The target is a YprB ribonuclease H-like domain-containing protein from Nitrosopumilales.

Target sequence: MPPYYFDIETTGLDTQNDQIITIQYQKIGLASGRVEGPLIILKSWKDPKGEKGIIEKIIPLIMSSNPFAFVPIGNNLNFEFNFLSNKINQYKDLEINPVYFHNRPHIDLKPIMVLLNGGRFKGYHQILNKANSGAMVPEWYRNNEFEKIIEYILDETLCFTSFYTKLNHLMFNEELKQITFKPNKRIDDFV

Starting minibinder: MSRAEKRALYALNFLLKLYRRFLKTNPDNPDDRKELASALSSLFNQFAFFFFFFFFFDDDDDDDR

Co-folded model of the target and the binder:
Amino acid sequence: MPPYYFDIETTGLDTQNDQIITIQYQKIGLASGRVEGPLIILKSWKDPKGEKGIIEKIIPLIMSSNPFAFVPIGNNLNFEFNFLSNKINQYKDLEINPVYFHNRPHIDLKPIMVLLNGGRFKGYHQILNKANSGAMVPEWYRNNEFEKIIEYILDETLCFTSFYTKLNHLMFNEELKQITFKPNKRIDDFV
Amino acid sequence: MSRAEKRALYALNFLLKLYRRFLKTNPDNPDDRKELASALSSLFNQFAFFFFFFFFFDDDDDDDR
């Protein structure tokens, strides 16, 4: 099973008092690093069970018995794992720790993005060149402006997956024949 | 060398580039440096996932028709 772009939107940062309102994922080709299917957006306002319904739909994927069947790729996946563990425990009467998700295969691009941002955490999201911030999502949800939330998700997804495609090429397809093979100079050339 | 071995070498070279960039980074906050080092260590451990998939499934990705 290939890796998947994986992301959520919430009404805030508090896993106990805020809701997950969307869960989105999109298949990415393992070798190509390109999107290979439709973006799936689970929406709490469309689900008959609300938040519980979208949590129940994602569980077979993120908690699959084969941990390689669904490998999330995202930005700051700690946020997703903290929210998901809390909501799964609430709705399924479980006691999982976020460590459960951290012990499954996943690719969190945050450290790479921070490095590309000069090693600075503040403002590291700017390397994605997103058109909009997610800060308005809670207000849009309260005001039933659902189409604005979807437009934000589509833009964020395109920005992230475009970045990942370029990164995948750099990780797995560098042409070594164009590099001068001198001791220690190859390491220095990586800057 | 096989395609899987080439991809593993590229991934190793990429990890070395990340590590070298990290060594040249000097965040103002020492806690940020520790957090970034921990996050990179976690990312390095997850790169075994990509090596496993490329090594075990590379033949299925060939476009030999």

All structures and effects on binding here are computed, not measured, and reflect how a structure prediction model judges the interface.

## Step 1: Y10N, R20F and L40I

With Y10N, R20F and L40I, computed binding goes down relative to the parent, the best design so far. In the parent, Y10 rests against target F172, N173 and E174, L40 meets target P111 and L115, and R20 has no steady partner. The variant cannot be placed reliably. Losing the ring or reshaping the leucine may spoil nonpolar packing, and the changes are dropped.

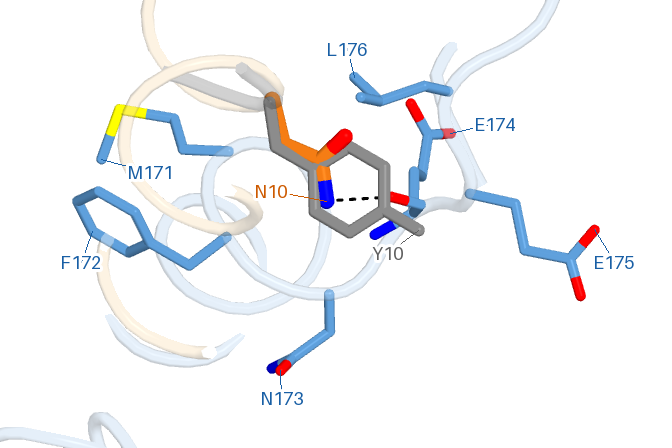
Y10N near target F172, N173 and E174, with the old side chain gray, the new one orange and target residues blue. Here and below, any dashes link polar atoms that lie close in one sampled model; the description keeps to bonds found in a majority of the models.

## Step 2: K24Y and F49L

K24Y and F49L leave computed binding about the same. Binder position 24 makes no lasting contact either way. F49 lies against target F68 and P105, which the smaller leucine no longer holds, so this contact appears dispensable here. The parent stays.

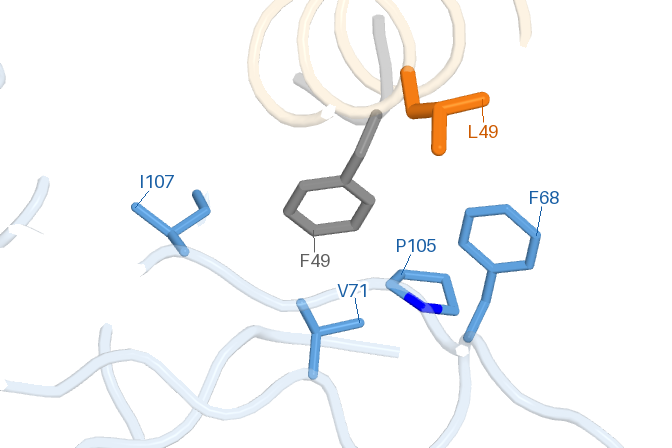
F49L beside target F68, V71, P105 and I107.

## Step 3: F54H and D61M

Computed binding drops with F54H and D61M, and neither is kept. The parent's F54 sits against target L30, A31 and F172, while its loop residue D61 is unengaged. No dependable pose emerges, but polar histidine is plausibly a poorer match for that greasy patch.

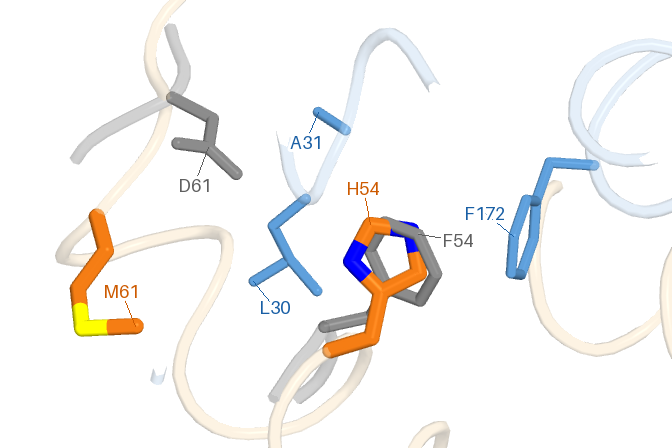
F54H and D61M, with target L30, A31 and F172.

## Step 4: N13K and R20T

After N13K and R20T, computed binding holds roughly level. Neither position touches the target steadily, before or after. Binder F14 and L18 pick up target F190 without evident benefit, so the parent is retained.

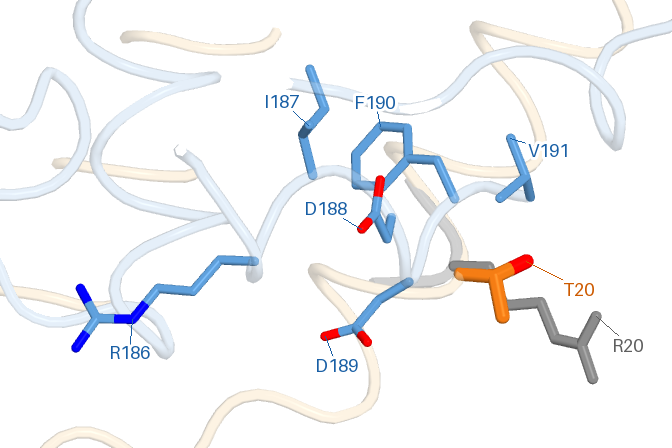
R20T with target residues R186 through V191.

## Step 5: L36M and A39S

Pairing L36M with A39S lowers computed binding, and the pair is discarded. In the parent, L36 nestles among target P111, V114, L115 and F121, and A39 also touches P111. The variant's placement is uncertain. A serine hydroxyl may suit the proline ring poorly, though its effect cannot be separated from the methionine's.

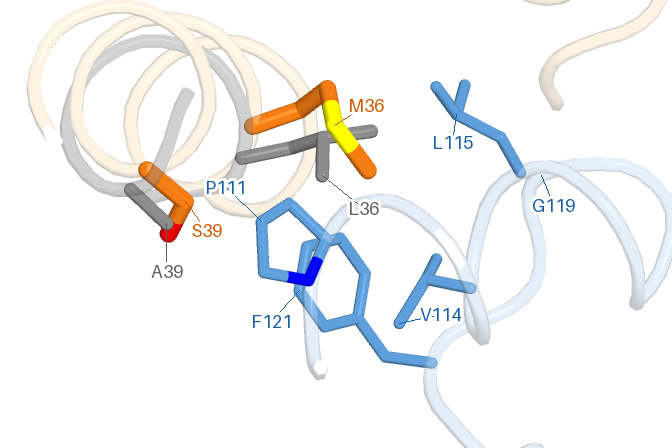
L36M and A39S near target P111, V114, L115 and F121.

## Step 6: L18F and E35Y

L18F with E35Y makes little difference to computed binding. F18 keeps the leucine's contacts with target I112 and L115 and adds L116, whereas Y35 loses the glutamate's contact with target F121. Elsewhere, binder F22, F47 and F50 gain partners, but F50 and F54 leave target F172. Gains and losses may cancel, and the parent stands.

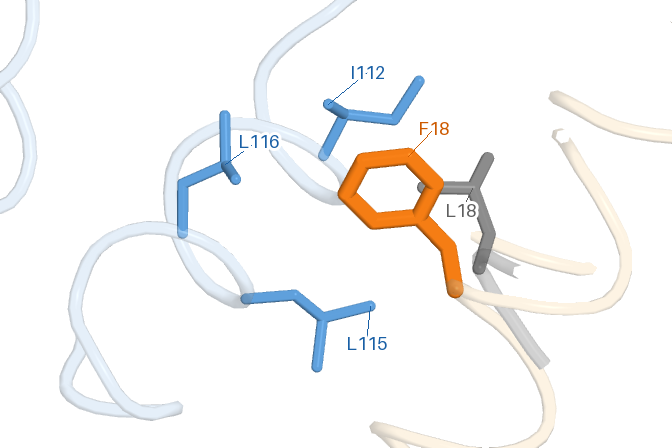
L18F beside target I112, L115 and L116.

## Step 7: R21F and F47E

Computed binding falls sharply with R21F and F47E, so both are dropped. The parent's R21 leans on target L115, and its F47 covers target I107 and M171. The model finds no convincing arrangement for the variant. The likelier cause is glutamate, since burying a charge against nonpolar side chains is costly, but R21F may contribute.

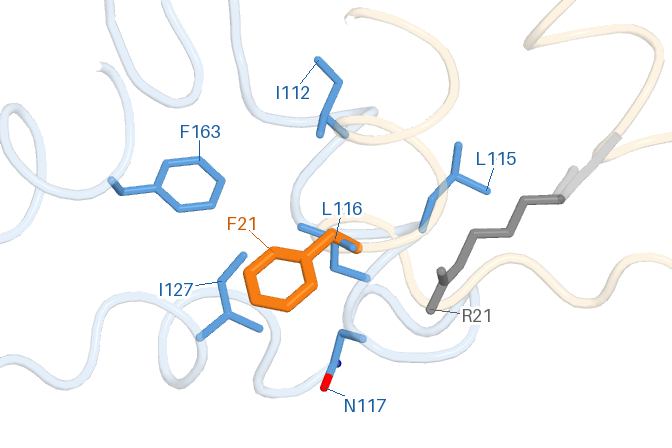
R21F, overlaid on the parent's pose, near target I112, L115 and L116.

## Step 8: D32K and F50I

With D32K and F50I, computed binding goes up, and this variant becomes the parent. K32 touches target F121, as the aspartate does. F50 spans target L30, I107 and F172, while I50 keeps only I107. Binder F53 also loses target L30, and F54 loses target F172.

These contacts do not explain the gain. Lysine's longer chain may suit the aromatic ring of target F121, or a smaller residue at 50 may let the binder's second helix settle better.

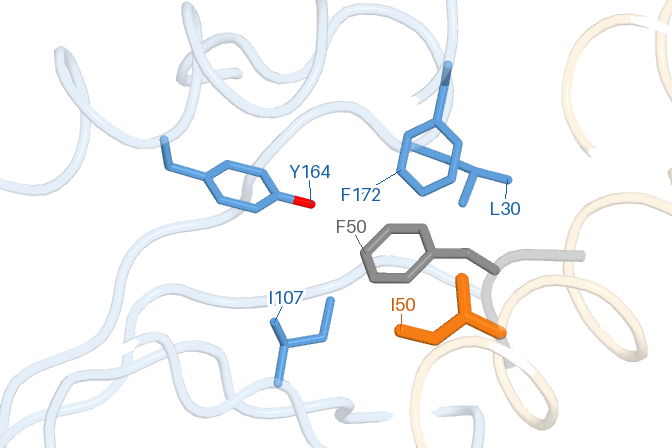
F50I among target L30, I107, Y164 and F172.

## Step 9: L36Q, L40Q and Q46E

L36Q, L40Q and Q46E send computed binding far below the new parent's, and none is kept. Both parent leucines touch target P111, with L36 also reaching V114 and F121. Binder Q46 lies along target P105 and H106 and hydrogen-bonds to the H106 backbone.

The variant has no reliable pose. The glutamines probably disrupt a hydrophobic patch, and charged glutamate lacks the hydrogen-bond donor that Q46 offers.

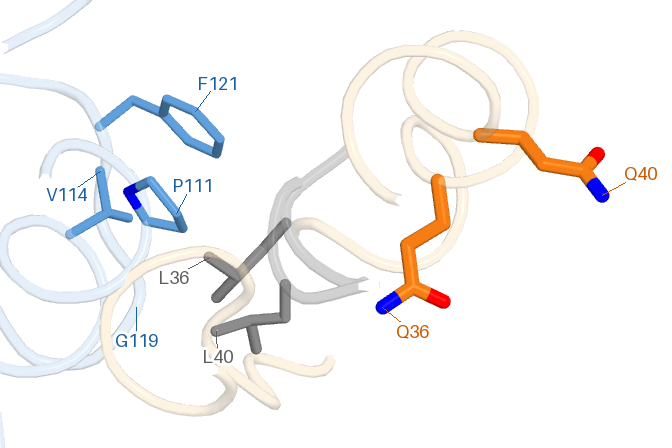
L36Q and L40Q, overlaid on the parent's pose, with target P111, V114 and F121.

## Step 10: N13D, L36M and L43I

Computed binding goes down steeply with N13D, L36M and L43I, leaving the parent in place. There, N13 only grazes target L176, L36 meets target P111, V114 and F121, and L43 rests on target P111 and I112. The new contacts cannot be read with confidence. Isoleucine branches close to the backbone and may fit poorly at 43, although any of the changes could be responsible.

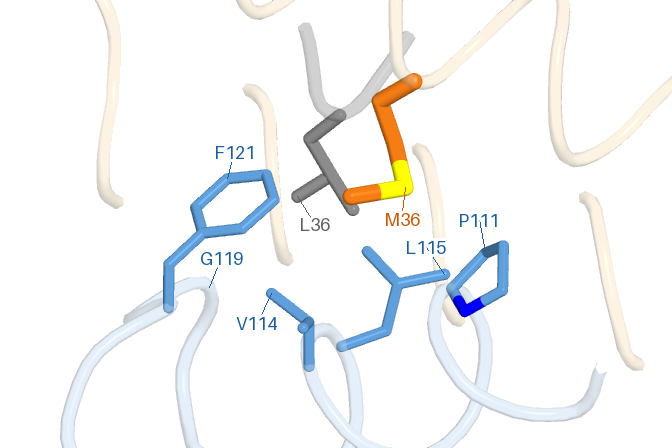
L36M near target P111, V114, L115 and F121.

## Step 11: L18F and E35K

Combining L18F with E35K brings a large fall in computed binding, and both are set aside. The parent's L18 contacts target I112 and L115, and its E35 contacts target F121; the variant finds no clear placement. Because L18F is tolerated in step 6, suspicion falls on the charge reversal, perhaps through repulsion from binder K32 a helical turn away. The parent differs between those steps, however, so L18F is not cleared.

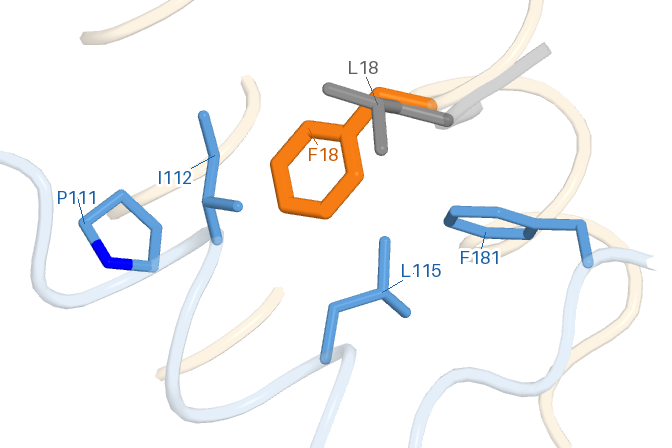
L18F, overlaid on the parent's pose, beside target P111, I112, L115 and F181.

## Step 12: E35Y and L36A

E35Y and L36A cut computed binding heavily and are not carried forward. In the parent, both positions touch target F121, and L36 extends to target P111 and V114. The variant's pose is unresolved, but alanine is probably too short to fill the leucine's space. E35Y appears in the neutral step 6, which tentatively points to L36A.

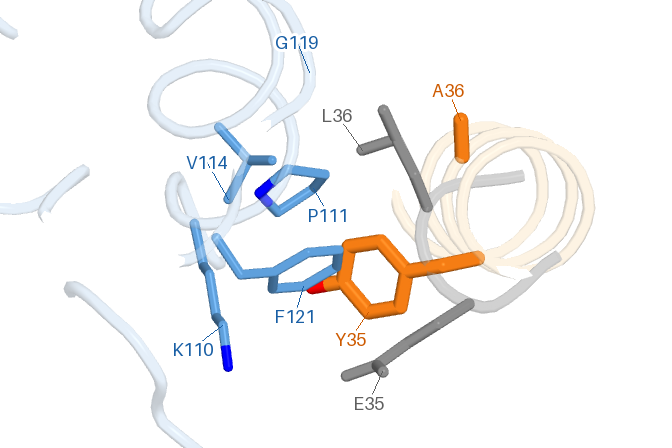
E35Y and L36A, overlaid on the parent's pose, near target P111, V114 and F121.

## Step 13: E35D and L40M

Computed binding is much lower with E35D and L40M, so the parent remains. Its E35 lies against target F121 and its L40 against target P111, while the variant cannot be positioned with any certainty. Both changes look conservative, yet aspartate has less reach and favors helices less, and methionine lacks leucine's branched shape. Either difference could matter.

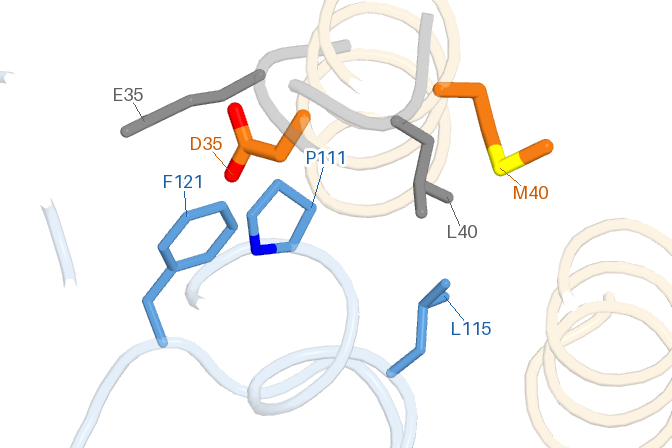
L40M and E35D with target P111, L115 and F121.

## Step 14: F53Y, F54R and F55Y

F53Y, F54R and F55Y take computed binding down, and the parent is kept. Y53 preserves the contacts with target M1 and F68, and R54 keeps target L30 while adding M1. Y55 gives up target F172 and merely brushes A31. Binder I50 gains target V71, and Y10 loses target N173. A charge beside target L30, or the lost aromatic contact with F172, may account for the decline.

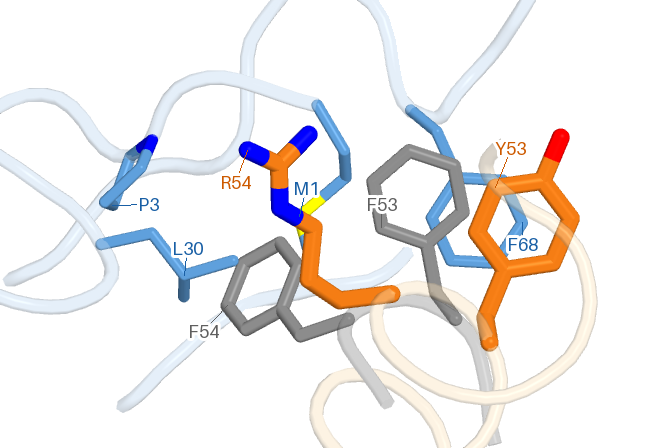
F54R and F53Y beside target M1, P3, L30 and F68.

## Step 15: Y10K, L36M and F53Y

With Y10K, L36M and F53Y, computed binding goes up substantially, giving a new parent. K10 drops the tyrosine's contacts with target N173 and E174, but stays against F172 and hydrogen-bonds to its backbone. M36 keeps target V114 and F121 and trades P111 for L115. Y53 retains target F68 and releases M1.

The whole pose shifts. Binder R7 gains a hydrogen bond to the backbone of target L30, L15 reaches target I112, and F22 reaches target G119. The backbone hydrogen bond between binder A11 and target M171 disappears, as does the packing of T25 on target G119 and K32 on target F121.

Lysine plausibly suits position 10 because its stem can lie along a ring while its tip donates a hydrogen bond. Still, no change is isolated, and L36M and F53Y both occur in earlier losing variants, so the gain belongs to the combination.

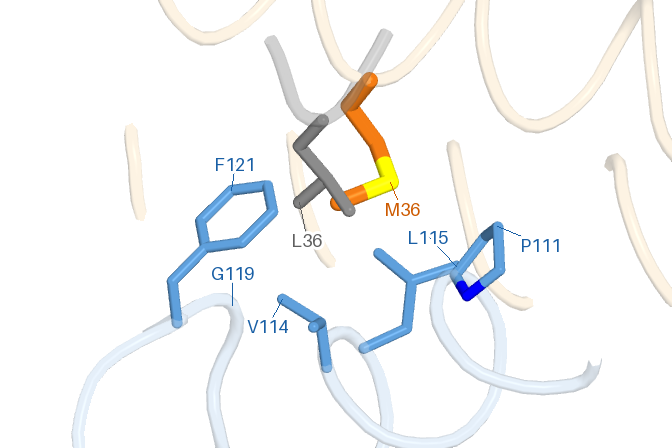
L36M among target P111, V114, L115, G119 and F121.

## Step 16: L15Y, F49I and F51I

Computed binding drops a long way with L15Y, F49I and F51I, and none is adopted. The parent's L15 touches target I112, F49 covers target F68 and P105, and F51 bridges target L30 and F172. No trustworthy pose results. Since F49L is tolerated in step 2, crowding at 15 or loss of the ring at 51 seems likelier, although F49 may matter more in the shifted pose.

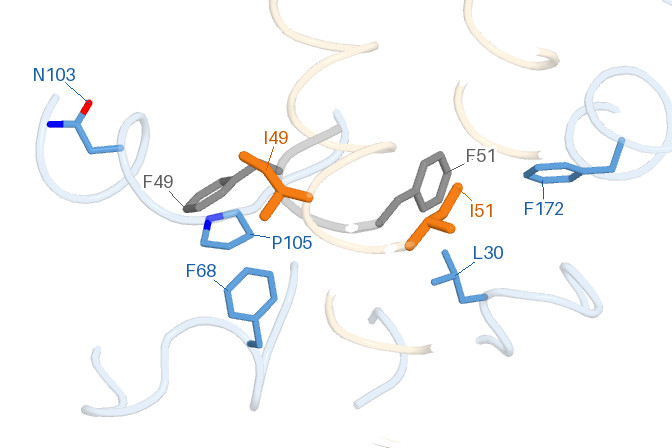
F51I and F49I near target L30, F68, P105 and F172.

## The resulting design

The best design comes from step 15 and carries Y10K, D32K, L36M, F50I and F53Y. Its computed binding is far above the starting design's, and its interface is predicted with confidence.

Final sequence: MSRAEKRALKALNFLLKLYRRFLKTNPDNPDKRKEMASALSSLFNQFAFIFFYFFFFDDDDDDDR

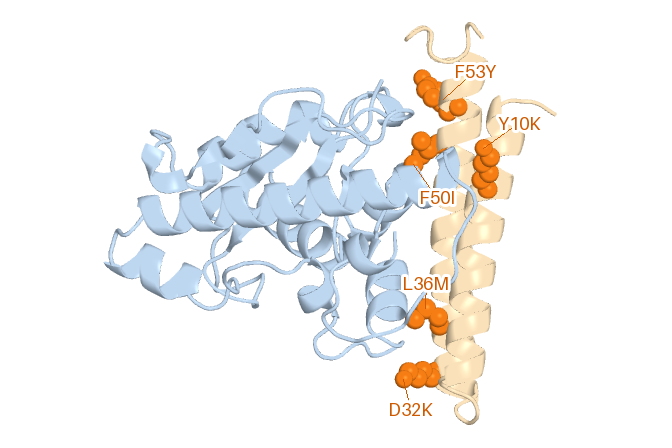
The final complex, with the target pale blue, the binder pale orange and side chains that differ from the start as orange spheres.

## What this target wants

The predictions favor two helices presenting a broad hydrophobic face. On the first, F14 meets target L167, L170, M171 and F190, while L15, L18 and F22 cover target I112 and L115. On the second, M36, A39, L40 and L43 line the target's P111 to L115 stretch. Farther along, F47 and I50 meet target I107, and the aromatic residues at 49, 51 and 53 to 55 spread over target L30, F68 and F172.

The modelled hydrogen bonds go to the target's backbone: binder R7 to L30, K10 to F172, K32 to G119 and Q46 to H106. Long side chains with donor groups appear to suit these sites.

The predictions also favor leucine or, in the appropriate combination, methionine at binder position 36, along with leucine at 40 and 43 and glutamate at 35. They disfavor variants with polar or charged residues at 36, 39, 40, 47 or 54, alanine at 36, or even similar hydrophobic replacements at 40. Because every step combines changes, these preferences are inferences, and added contacts alone do not guarantee better computed binding.